Engineer: The target is a carboxymuconolactone decarboxylase family protein from Burkholderiales, and its site is mostly helical, with some loop residues.

Target sequence: MLTTERKPSSAVLAAANAQAMAHYRDMRVALMPAPGVDTATCEIVLAMQLALRGHEVPFKVHAMRAMAQGVSPSQLEGLLMAGLGVTFVAFEAARALEWLREAQAEAHQSASLPNSNDPGPGPQ

Starting antibody Fv: VH: QVQLQQSGPRLVRPSQTLSLTCAISGDSVSDIFSSWSWIRQSPSRGLEWLGRTSSDYYVKNKYAVSVESRITVNPDTSRNQFTLQLNSVTPEDTALYYCARTNHVVPPAGAFGYWGQGTLVTVSS VL: QSALTQPASVSGSPGQSITISCTGTSSEVGGGSLIHWYQQHPDKAPKVLLYENNKRASGVSSRFSGSKSGNTASLTISGLQAEDQADYHCQSQGIGSPPVFGGGTKLTVL

Co-folded model of the target and the binder:
């Protein structure tokens, strides 16, 4: 059983004002992907920025979005390690790798189930 | 266990459309962490990836540049299958056609881990 | 269409070690791209031997190993056996780019 008990910020904010968060979601959709950049690369960039900022739940969401686009967990691991000594200090890289393993386990569990057919657009 | 079973004609005339179907058992075409591809093989070109589809709303189909003007690959969730349509075929499209599945997160992650049995398609008058 | 470069054929005697090369550009092989290797016996679909450069698929003998240096990936088969006679294909996986296969290598066991 996964221990991701904390709701995404978008879900918490939508409970407070759903109409405002619908507009927020529309803005997010309009910005993705960036012109001339494929969606996988955009999701990777967001995931790496969130890892650096220490935002666990949003990092996992965007790492899983990247994996849905076909980015492998090994590629994400390599990208986190590439930041070590440049943008990440040791503890930041280490915690992001743990978060990646947790996201990978969640995606692996979902991908291994016969009836995983929820086509949702992703987090708001 | 995952199995891919191909069906479709083995003889197609030039200028017609080649249509193949790949039925999936032991897995769901709707799995957003999988991609569903068509790959063909000929003595002159070896293995050649043609295109893929995904059931994730945000994952666009991708096609090889060499065929992108003539190819369509689509999932069919109601029948748990995916299809290939290749328009305006010529004898150069004669090949052994495979469907294949990639899972992005389950080992062997990123590789084509499951293949159909292959369909030898001849394009001839 | 581009393909990764493999030798057309390689041969070896039982018990020997052989290496099959797979060469491409820095974006196809040398950079952060991942290389997968497939074994294909006559009249059969390819099956994964190695994935992500050097990881063995389930059930694959430790006689098969992989490496990557510069723009060349290598598959090494040690302790060559008769059943290793097959075609071998490499394939690159990049981010956002289509998969690219090598031209294939026919391995003959003498």
């Amino acid at each position: 059983m996964l221990t991701t008990e904390r709701k995404p910020s978008s879900a918490v904010l939508a409970a407070a004002n759903a109409q405002a968060m619908a507009h927020y979601r529309d803005m997010r959709v309009a910005l993705m992907p960036a012109p001339g950049v494929d969606t996988a690369t955009c999701e990777i960039v967001l995931a790496m920025q969130l890892a650096l900022r220490g935002h666990e739940v949003p990092f996992k969401v965007h790492a899983m979005r990247a994996m849905a686009q076909g980015v492998s967990p090994s590629q994400l691991e390599g990208l986190l390690m590439a930041g070590l000594g440049v943008t990440f200090v040791a503890f930041e890289a280490a915690r992001a790798l743990e978060w990646l393993r947790e996201a990978q386990a969640e995606a692996h569990q979902s991908a291994s189930l016969p009836n995983s057919n929820d086509p949702g657009p992703g987090p708001q | 266990q995952v199995q891919l079973q191909q069906s479709g004609p083995r003889l197609v005339r030039p200028s017609q459309t080649l249509s193949l179907t790949c039925a999936i058992s032991g897995d769901s075409v709707s799995d957003i962490f999988s991609s569903w591809s068509w790959i063909r093989q000929s003595p002159s070109r070896g293995l050649e990836w043609l295109g893929r589809t995904s059931s994730d709303y945000y994952v666009k189909n991708k096609y090889a540049v060499s065929v992108e003007s003539r190819i369509t690959v689509n999932p069919d969730t109601s029948r748990n299958q995916f299809t290939l349509q290749l328009n305006s075929v010529t004898p150069e499209d004669t090949a052994l056609y495979y469907c294949a599945r990639t899972n992005h997160v389950v080992p062997p992650a990123g590789a084509f881990g499951y293949w159909g049995q292959g369909t030898l398609v001849t394009v001839s008058s | 269409q581009s393909a990764l470069t493999q030798p057309a054929s390689v041969s070896g005697s039982p018990g020997q070690s052989i290496t099959i090369s797979c060469t491409g550009t820095s974006s196809e092989v040398g950079g952060g791209s991942l290389i997968h290797w497939y074994q294909q016996h006559p009249d059969k679909a390819p099956k994964v031997l190695l994935y992500e450069n050097n990881k063995r698929a389930s059930g694959v003998s430790s006689r098969f190993s992989g490496s990557k240096s510069g723009n060349t990936a290598s598959l090494t088969i040690s302790g060559l056996q008769a059943e290793d006679q097959a075609d071998y294909h490499c394939q690159s996986q990049g981010i956002g780019s289509p998969p690219v296969f090598g031209g294939g290598t026919k391995l003959t066991v003498l």

Analyst: All structures and binding changes here are computed, not measured. Numbering is sequential along each chain. H: and L: mark the antibody's heavy and light chains, and unprefixed residues are the target's. Each variant builds on the running best, initially the starting design, and only improvements carry forward.

Engineer: Does H:aspartate 56 to arginine help or hurt?

Analyst: Neither, by prediction. The aspartate only grazes Ala68 and the arginine finds no lasting partner, so little seems at stake, though H:Asp31 also leaves Ala111.

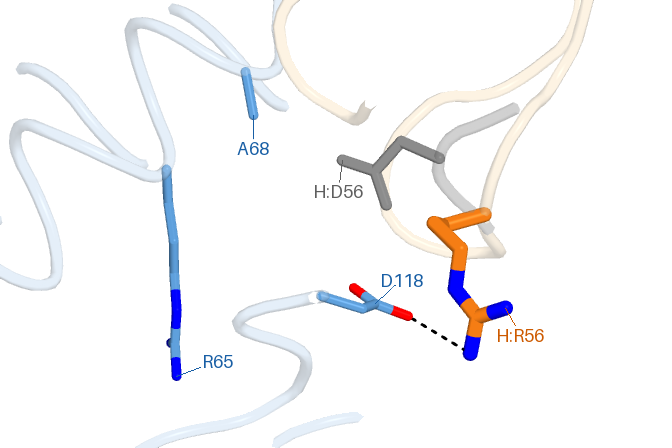
H:aspartate 56 to arginine, with the old side chain gray, the new one orange, and target Arg65, Ala68 and Asp118 blue. These views use one predicted model apiece and draw its polar contacts as dashes; a bond that most other predictions lack is treated as absent in the text.

Engineer: How would H:proline 107 to serine change the interaction?

Analyst: No change is expected. The proline merely brushes His108 and serine makes no stable contact, so there is probably little to lose.

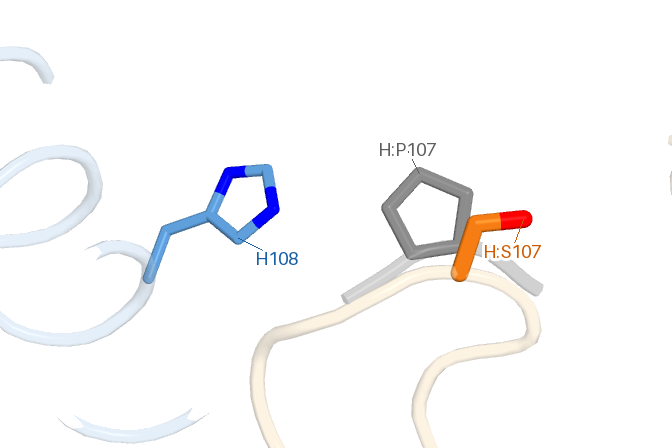
H:proline 107 to serine, beside target His108.

Engineer: What happens to binding with H:phenylalanine 33 to leucine?

Analyst: Predicted binding drops sharply. The ring rests against Met64, Met67, Ala68 and Ala107. The variant cannot be placed reliably, but leucine may be too small to cover that nonpolar patch.

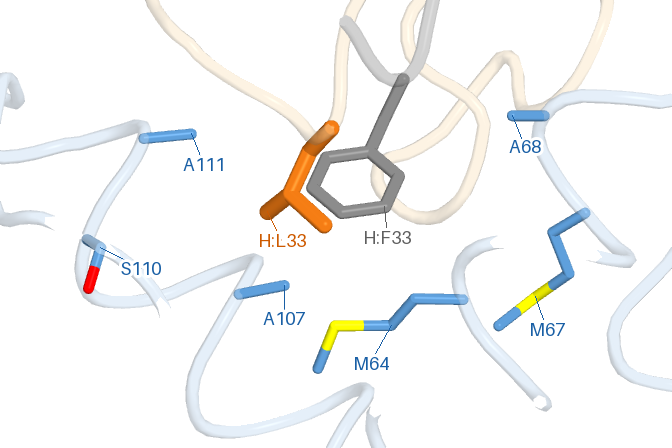
H:phenylalanine 33 to leucine, with target Met64, Met67, Ala68 and Ala107.

Engineer: Does H:histidine 104 to phenylalanine, with L:leucine 34 to histidine, outperform the running best?

Analyst: No, it is predicted to underperform. H:His104 hydrogen-bonds to the Met67 backbone and touches Gly70, while L:Leu34 meets Gln75. The new arrangement is uncertain, and neither mutation can be blamed alone.

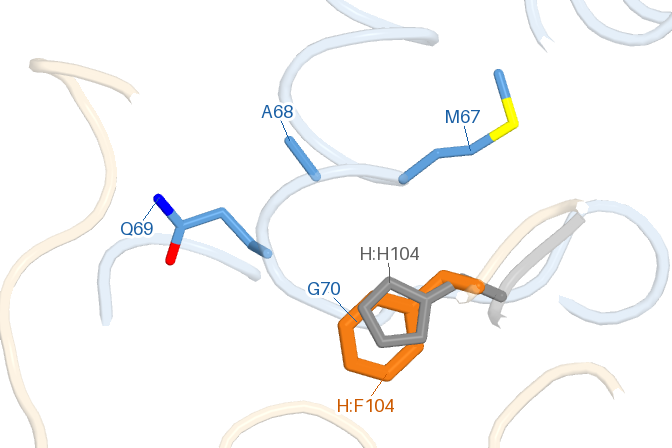
H:histidine 104 to phenylalanine, near target Met67 and Gly70.

Engineer: Does H:histidine 104 to glycine help or hurt?

Analyst: Neither, as modelled. The histidine's hydrogen bond goes and the antibody shifts, taking H:Phe33 off Met67 and Ala68. New contacts may compensate: H:Ser35 with the Ala68 backbone, H:Arg52 with Gln69, and H:Asp56 with Arg65.

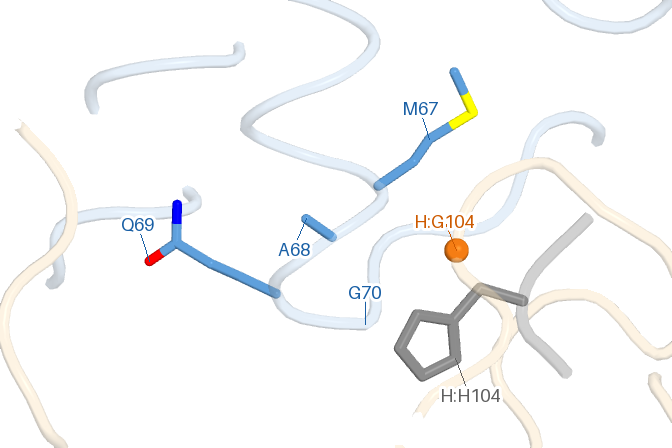
H:histidine 104 to glycine, near target Met67, Ala68 and Gly70.

Engineer: How would H:serine 28 to glycine, H:isoleucine 32 to threonine and H:tyrosine 58 to tryptophan change the interaction?

Analyst: Its computed strength stays about level. Tryptophan keeps Arg65 and Gln69 but trades Pro121 for Val29. H:Thr32 reaches Asn117, H:Gly28 has no steady partner, and H:His104 loses its hydrogen bond. Gains and losses may cancel.

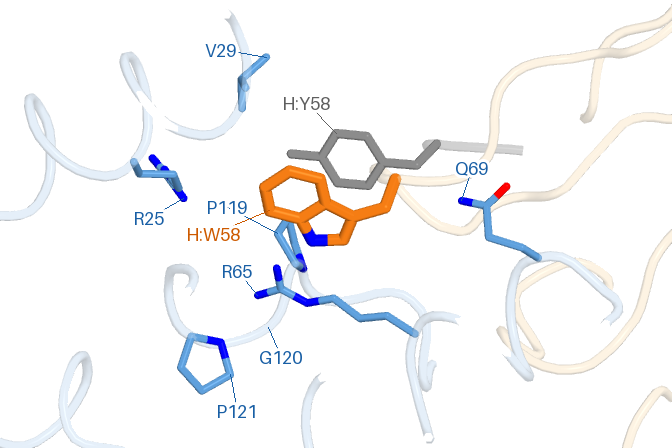
H:tyrosine 58 to tryptophan, with target Val29, Arg65, Gln69 and Pro121.

Engineer: What happens with H:valine 59 to lysine plus H:histidine 104 to leucine?

Analyst: Binding is expected to go down. The valine lies against Gln69, and leucine cannot reproduce the histidine's bond to Met67. Without a dependable structure for the variant, the cause stays open.

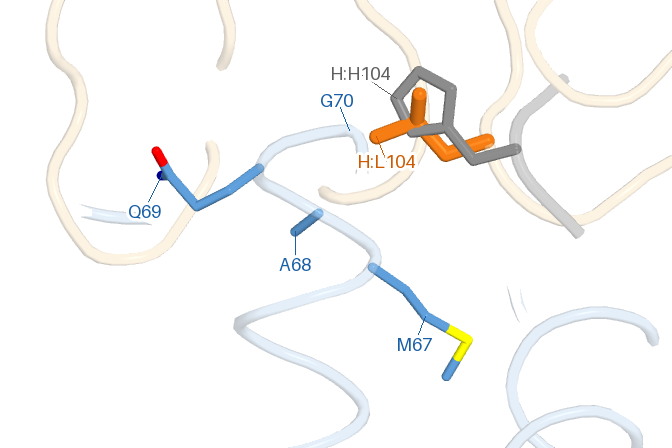
H:histidine 104 to leucine, near target Met67 and Gln69.

Engineer: Does H:phenylalanine 33 to tyrosine outperform the running best?

Analyst: Yes, in the prediction, and it becomes the running best. The ring keeps Met64 and Ala107, exchanges Met67 and Ala68 for Ala103 and Glu106, and hydrogen-bonds to that glutamate. Tyrosine plausibly suits a nonpolar patch with an acidic edge. The antibody also shifts, bonding H:Arg52 to the Ala68 backbone and bringing H:Tyr57 and H:Tyr58 onto Arg25, while H:Tyr58 and H:Val59 release Gln69.

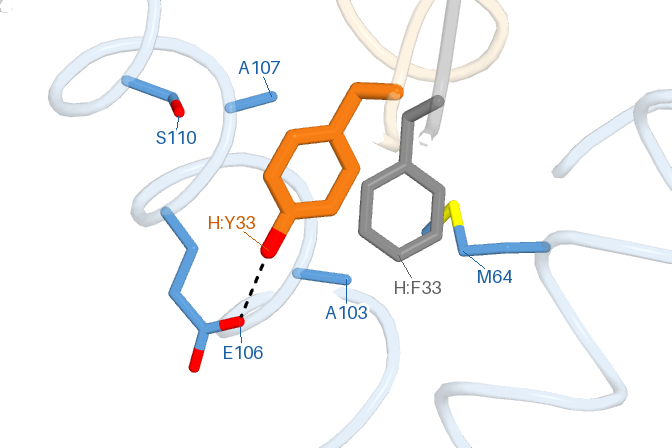
H:phenylalanine 33 to tyrosine, with the old binder overlaid on the new pose, beside target Met64, Glu106 and Ala107.

Engineer: Do H:aspartate 31 to asparagine, H:tyrosine 57 to glutamate and L:glutamine 93 to histidine help or hurt?

Analyst: They hurt predicted binding badly. Beforehand, H:Asp31 hydrogen-bonds to Ser110, H:Tyr57 leans on Arg25, and L:Gln93 bonds to the Gly70 backbone. No trustworthy pose shows which of these is disrupted.

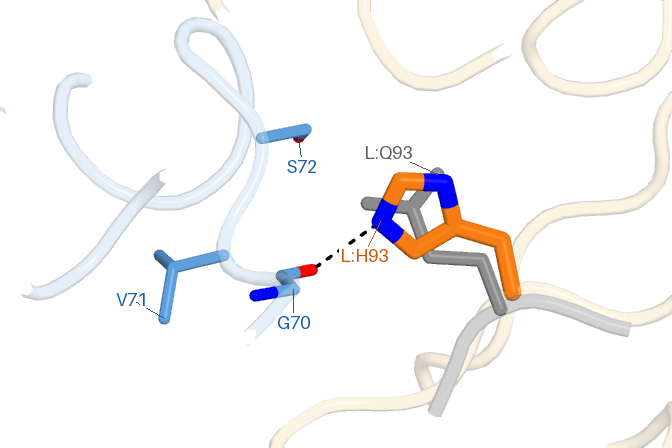
L:glutamine 93 to histidine, beside target Gly70, Val71 and Ser72.

Engineer: How would H:serine 54 to tyrosine with H:histidine 104 to tyrosine change the interaction?

Analyst: They are predicted to strengthen it, and both carry forward. H:Tyr54 reaches Ala68, where serine had no steady contact. H:Tyr104 stays against Met67 and Ala68 without the histidine's hydrogen bond. Elsewhere, H:Asp56 gains Arg65 and H:Tyr58 gains Arg28. Broader packing may explain the pair's advantage.

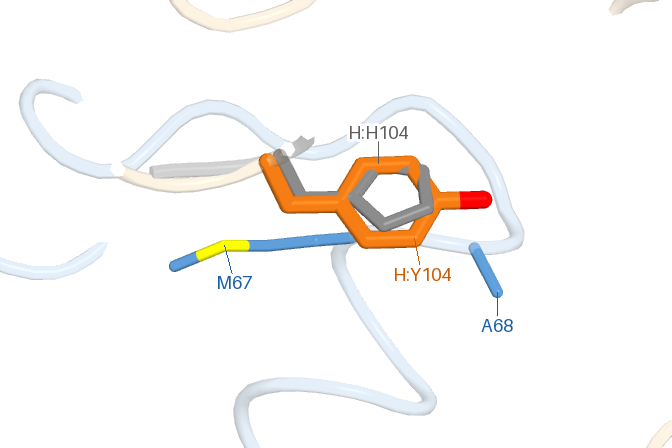
H:histidine 104 to tyrosine, with target Met67 and Ala68.

Engineer: What happens with H:glycine 26 to phenylalanine and H:valine 105 to asparagine?

Analyst: Modelled binding falls steeply. H:Phe26, like the glycine, only skims the target. H:Val105 nestles against Met64, Met67 and Gln104, and its backbone bonds to Gln104. Asparagine gains Ala107 but loses Met67 and that bond, suggesting that a polar amide fits poorly among the methionines.

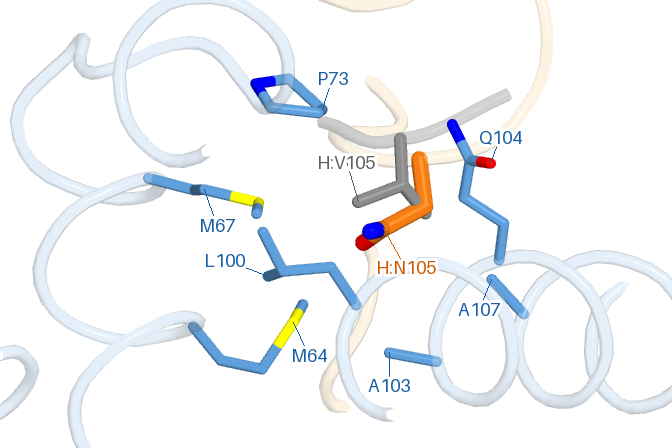
H:valine 105 to asparagine, with target Met64, Met67, Gln104 and Ala107.

Engineer: Does combining H:tyrosine 104 to phenylalanine, H:alanine 109 to proline and L:glycine 94 to serine outperform the running best?

Analyst: Yes, it is computed to bind better, and all three are kept. H:Phe104 adds Met64 to Met67 and Ala68, and H:Pro109 makes a new contact with Pro73. L:Ser94 grazes Gln69 and Gly70 as glycine did. Extra nonpolar contact is a plausible cause, though no mutation is isolated.

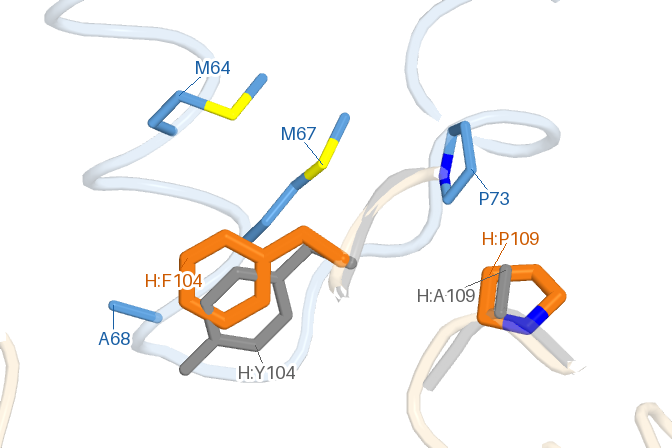
H:tyrosine 104 to phenylalanine and H:alanine 109 to proline, with target Met64, Met67, Ala68 and Pro73.

Engineer: Do H:tyrosine 58 to arginine and H:phenylalanine 104 to leucine help or hurt?

Analyst: Neither, according to the prediction. Leucine keeps the phenylalanine's partners. Arginine gives up Arg25 and Val29 but hydrogen-bonds to Gln124 and the Arg28 backbone, gains perhaps offset by repulsion from Arg28 and Arg65.

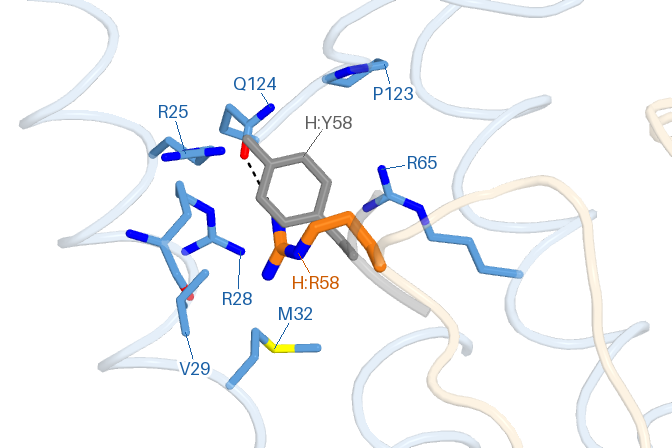
H:tyrosine 58 to arginine, near target Arg28, Arg65 and Gln124.

Engineer: How would H:isoleucine 32 to valine, H:tyrosine 33 to arginine and H:aspartate 56 to asparagine change the interaction?

Analyst: They are expected to weaken it greatly. H:Arg33 loses Ala103 and the Glu106 bond, despite its complementary charge. H:Asn56 replaces a salt bridge to Arg65 with a hydrogen bond, and H:Phe104 slips off Met64. Any of these could contribute, while H:Val32 stays as peripheral as the isoleucine.

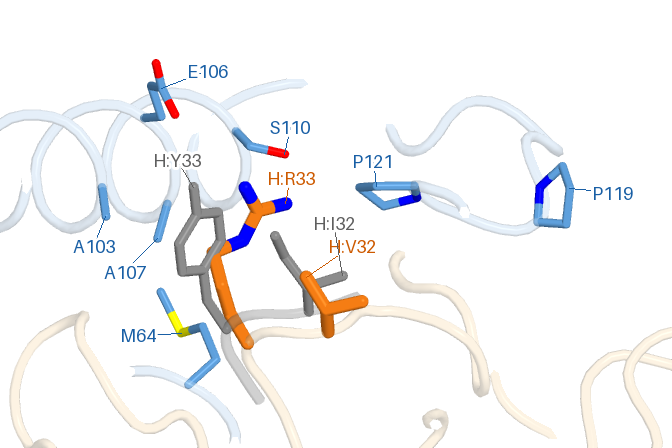
H:tyrosine 33 to arginine and H:isoleucine 32 to valine, with target Met64, Ala103 and Glu106.

Engineer: What happens with L:glutamine 93 to asparagine?

Analyst: Computed binding goes down. Glutamine touches Gly70 and hydrogen-bonds to its backbone, whereas asparagine holds no contact. One carbon shorter, it probably cannot reach.

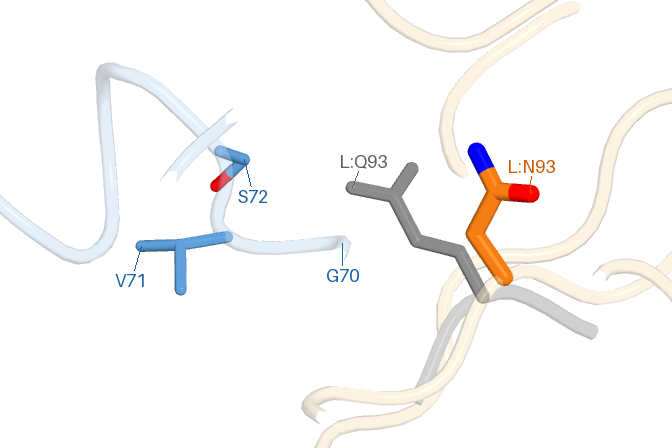
L:glutamine 93 to asparagine, beside target Gly70, Val71 and Ser72.

Engineer: Does combining H:glycine 110 to leucine, L:leucine 34 to phenylalanine and L:serine 94 to glycine outperform the running best?

Analyst: No, they are predicted to perform alike. H:Leu110 newly covers Gly70, Val71 and Ser72, L:Phe34 settles against Ser72 and Gln75, and L:Gly94 remains marginal. L:Gln93 loses its packing against Gly70, which may offset the added contact.

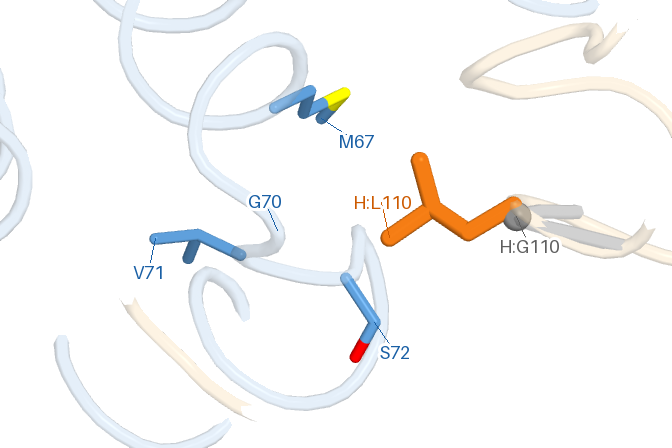
H:glycine 110 to leucine, with target Gly70, Val71 and Ser72.

Engineer: Do H:tyrosine 58 to leucine, H:valine 105 to serine and L:serine 94 to arginine help or hurt?

Analyst: They hurt severely, as modelled. H:Ser105 loses both methionines and the backbone bond to Gln104, H:Leu58 swaps Arg25 for Met32, and L:Arg94 finds no partner. Hydrogen bonds from H:Lys62 and L:Gly96 to Gln69 also vanish, so the damage may be shared.

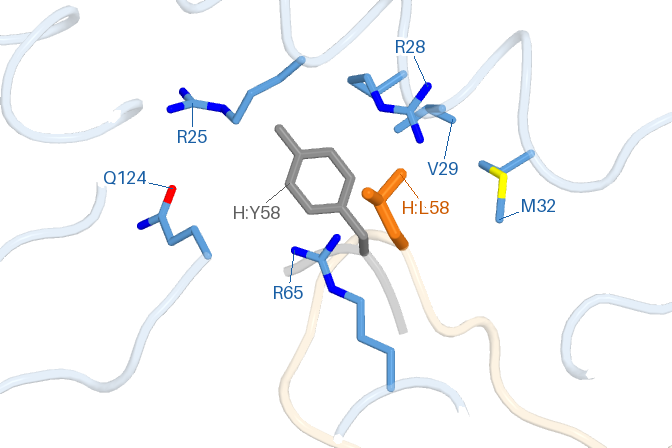
H:tyrosine 58 to leucine, with target Arg25, Arg28, Val29, Met32 and Arg65.

Engineer: Which design is best overall?

Analyst: The one carrying H:Tyr33, H:Tyr54, H:Phe104, H:Pro109 and L:Ser94. It is predicted to bind far better than the start, with a confidently modelled interface.

Its sequence: VH: QVQLQQSGPRLVRPSQTLSLTCAISGDSVSDIYSSWSWIRQSPSRGLEWLGRTYSDYYVKNKYAVSVESRITVNPDTSRNQFTLQLNSVTPEDTALYYCARTNFVVPPPGAFGYWGQGTLVTVSS VL: QSALTQPASVSGSPGQSITISCTGTSSEVGGGSLIHWYQQHPDKAPKVLLYENNKRASGVSSRFSGSKSGNTASLTISGLQAEDQADYHCQSQSIGSPPVFGGGTKLTVL

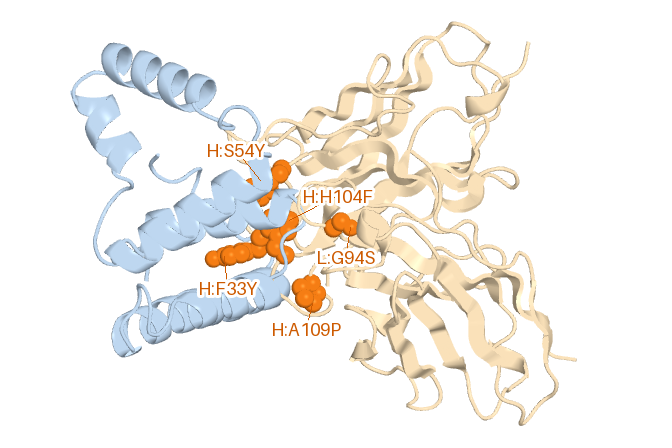
The final complex, with the target pale blue, the binder pale orange, and side chains that differ from the start as orange spheres.

Engineer: What does this target want from a binder?

Analyst: The predictions favor nonpolar cover over Met64, Met67 and Ala68, ringed by polar bonds. H:Tyr33 supplies both a ring and a hydroxyl for Glu106. Nearby they favor nonpolar H:Val105 and H:Phe104, where leucine also seems tolerated. H:Tyr54 and H:Pro109 extend the cover, though each arrives with other mutations. Around the edge, they favor acidic H:Asp56 against Arg65, aromatic H:Tyr57 and H:Tyr58 along the target's arginines, and the long amide of L:Gln93 at Gly70.

They disfavor leucine at H:33 and a shorter amide at L:93. From combined mutations, they also suggest avoiding arginine at H:33 and small polar side chains at H:105.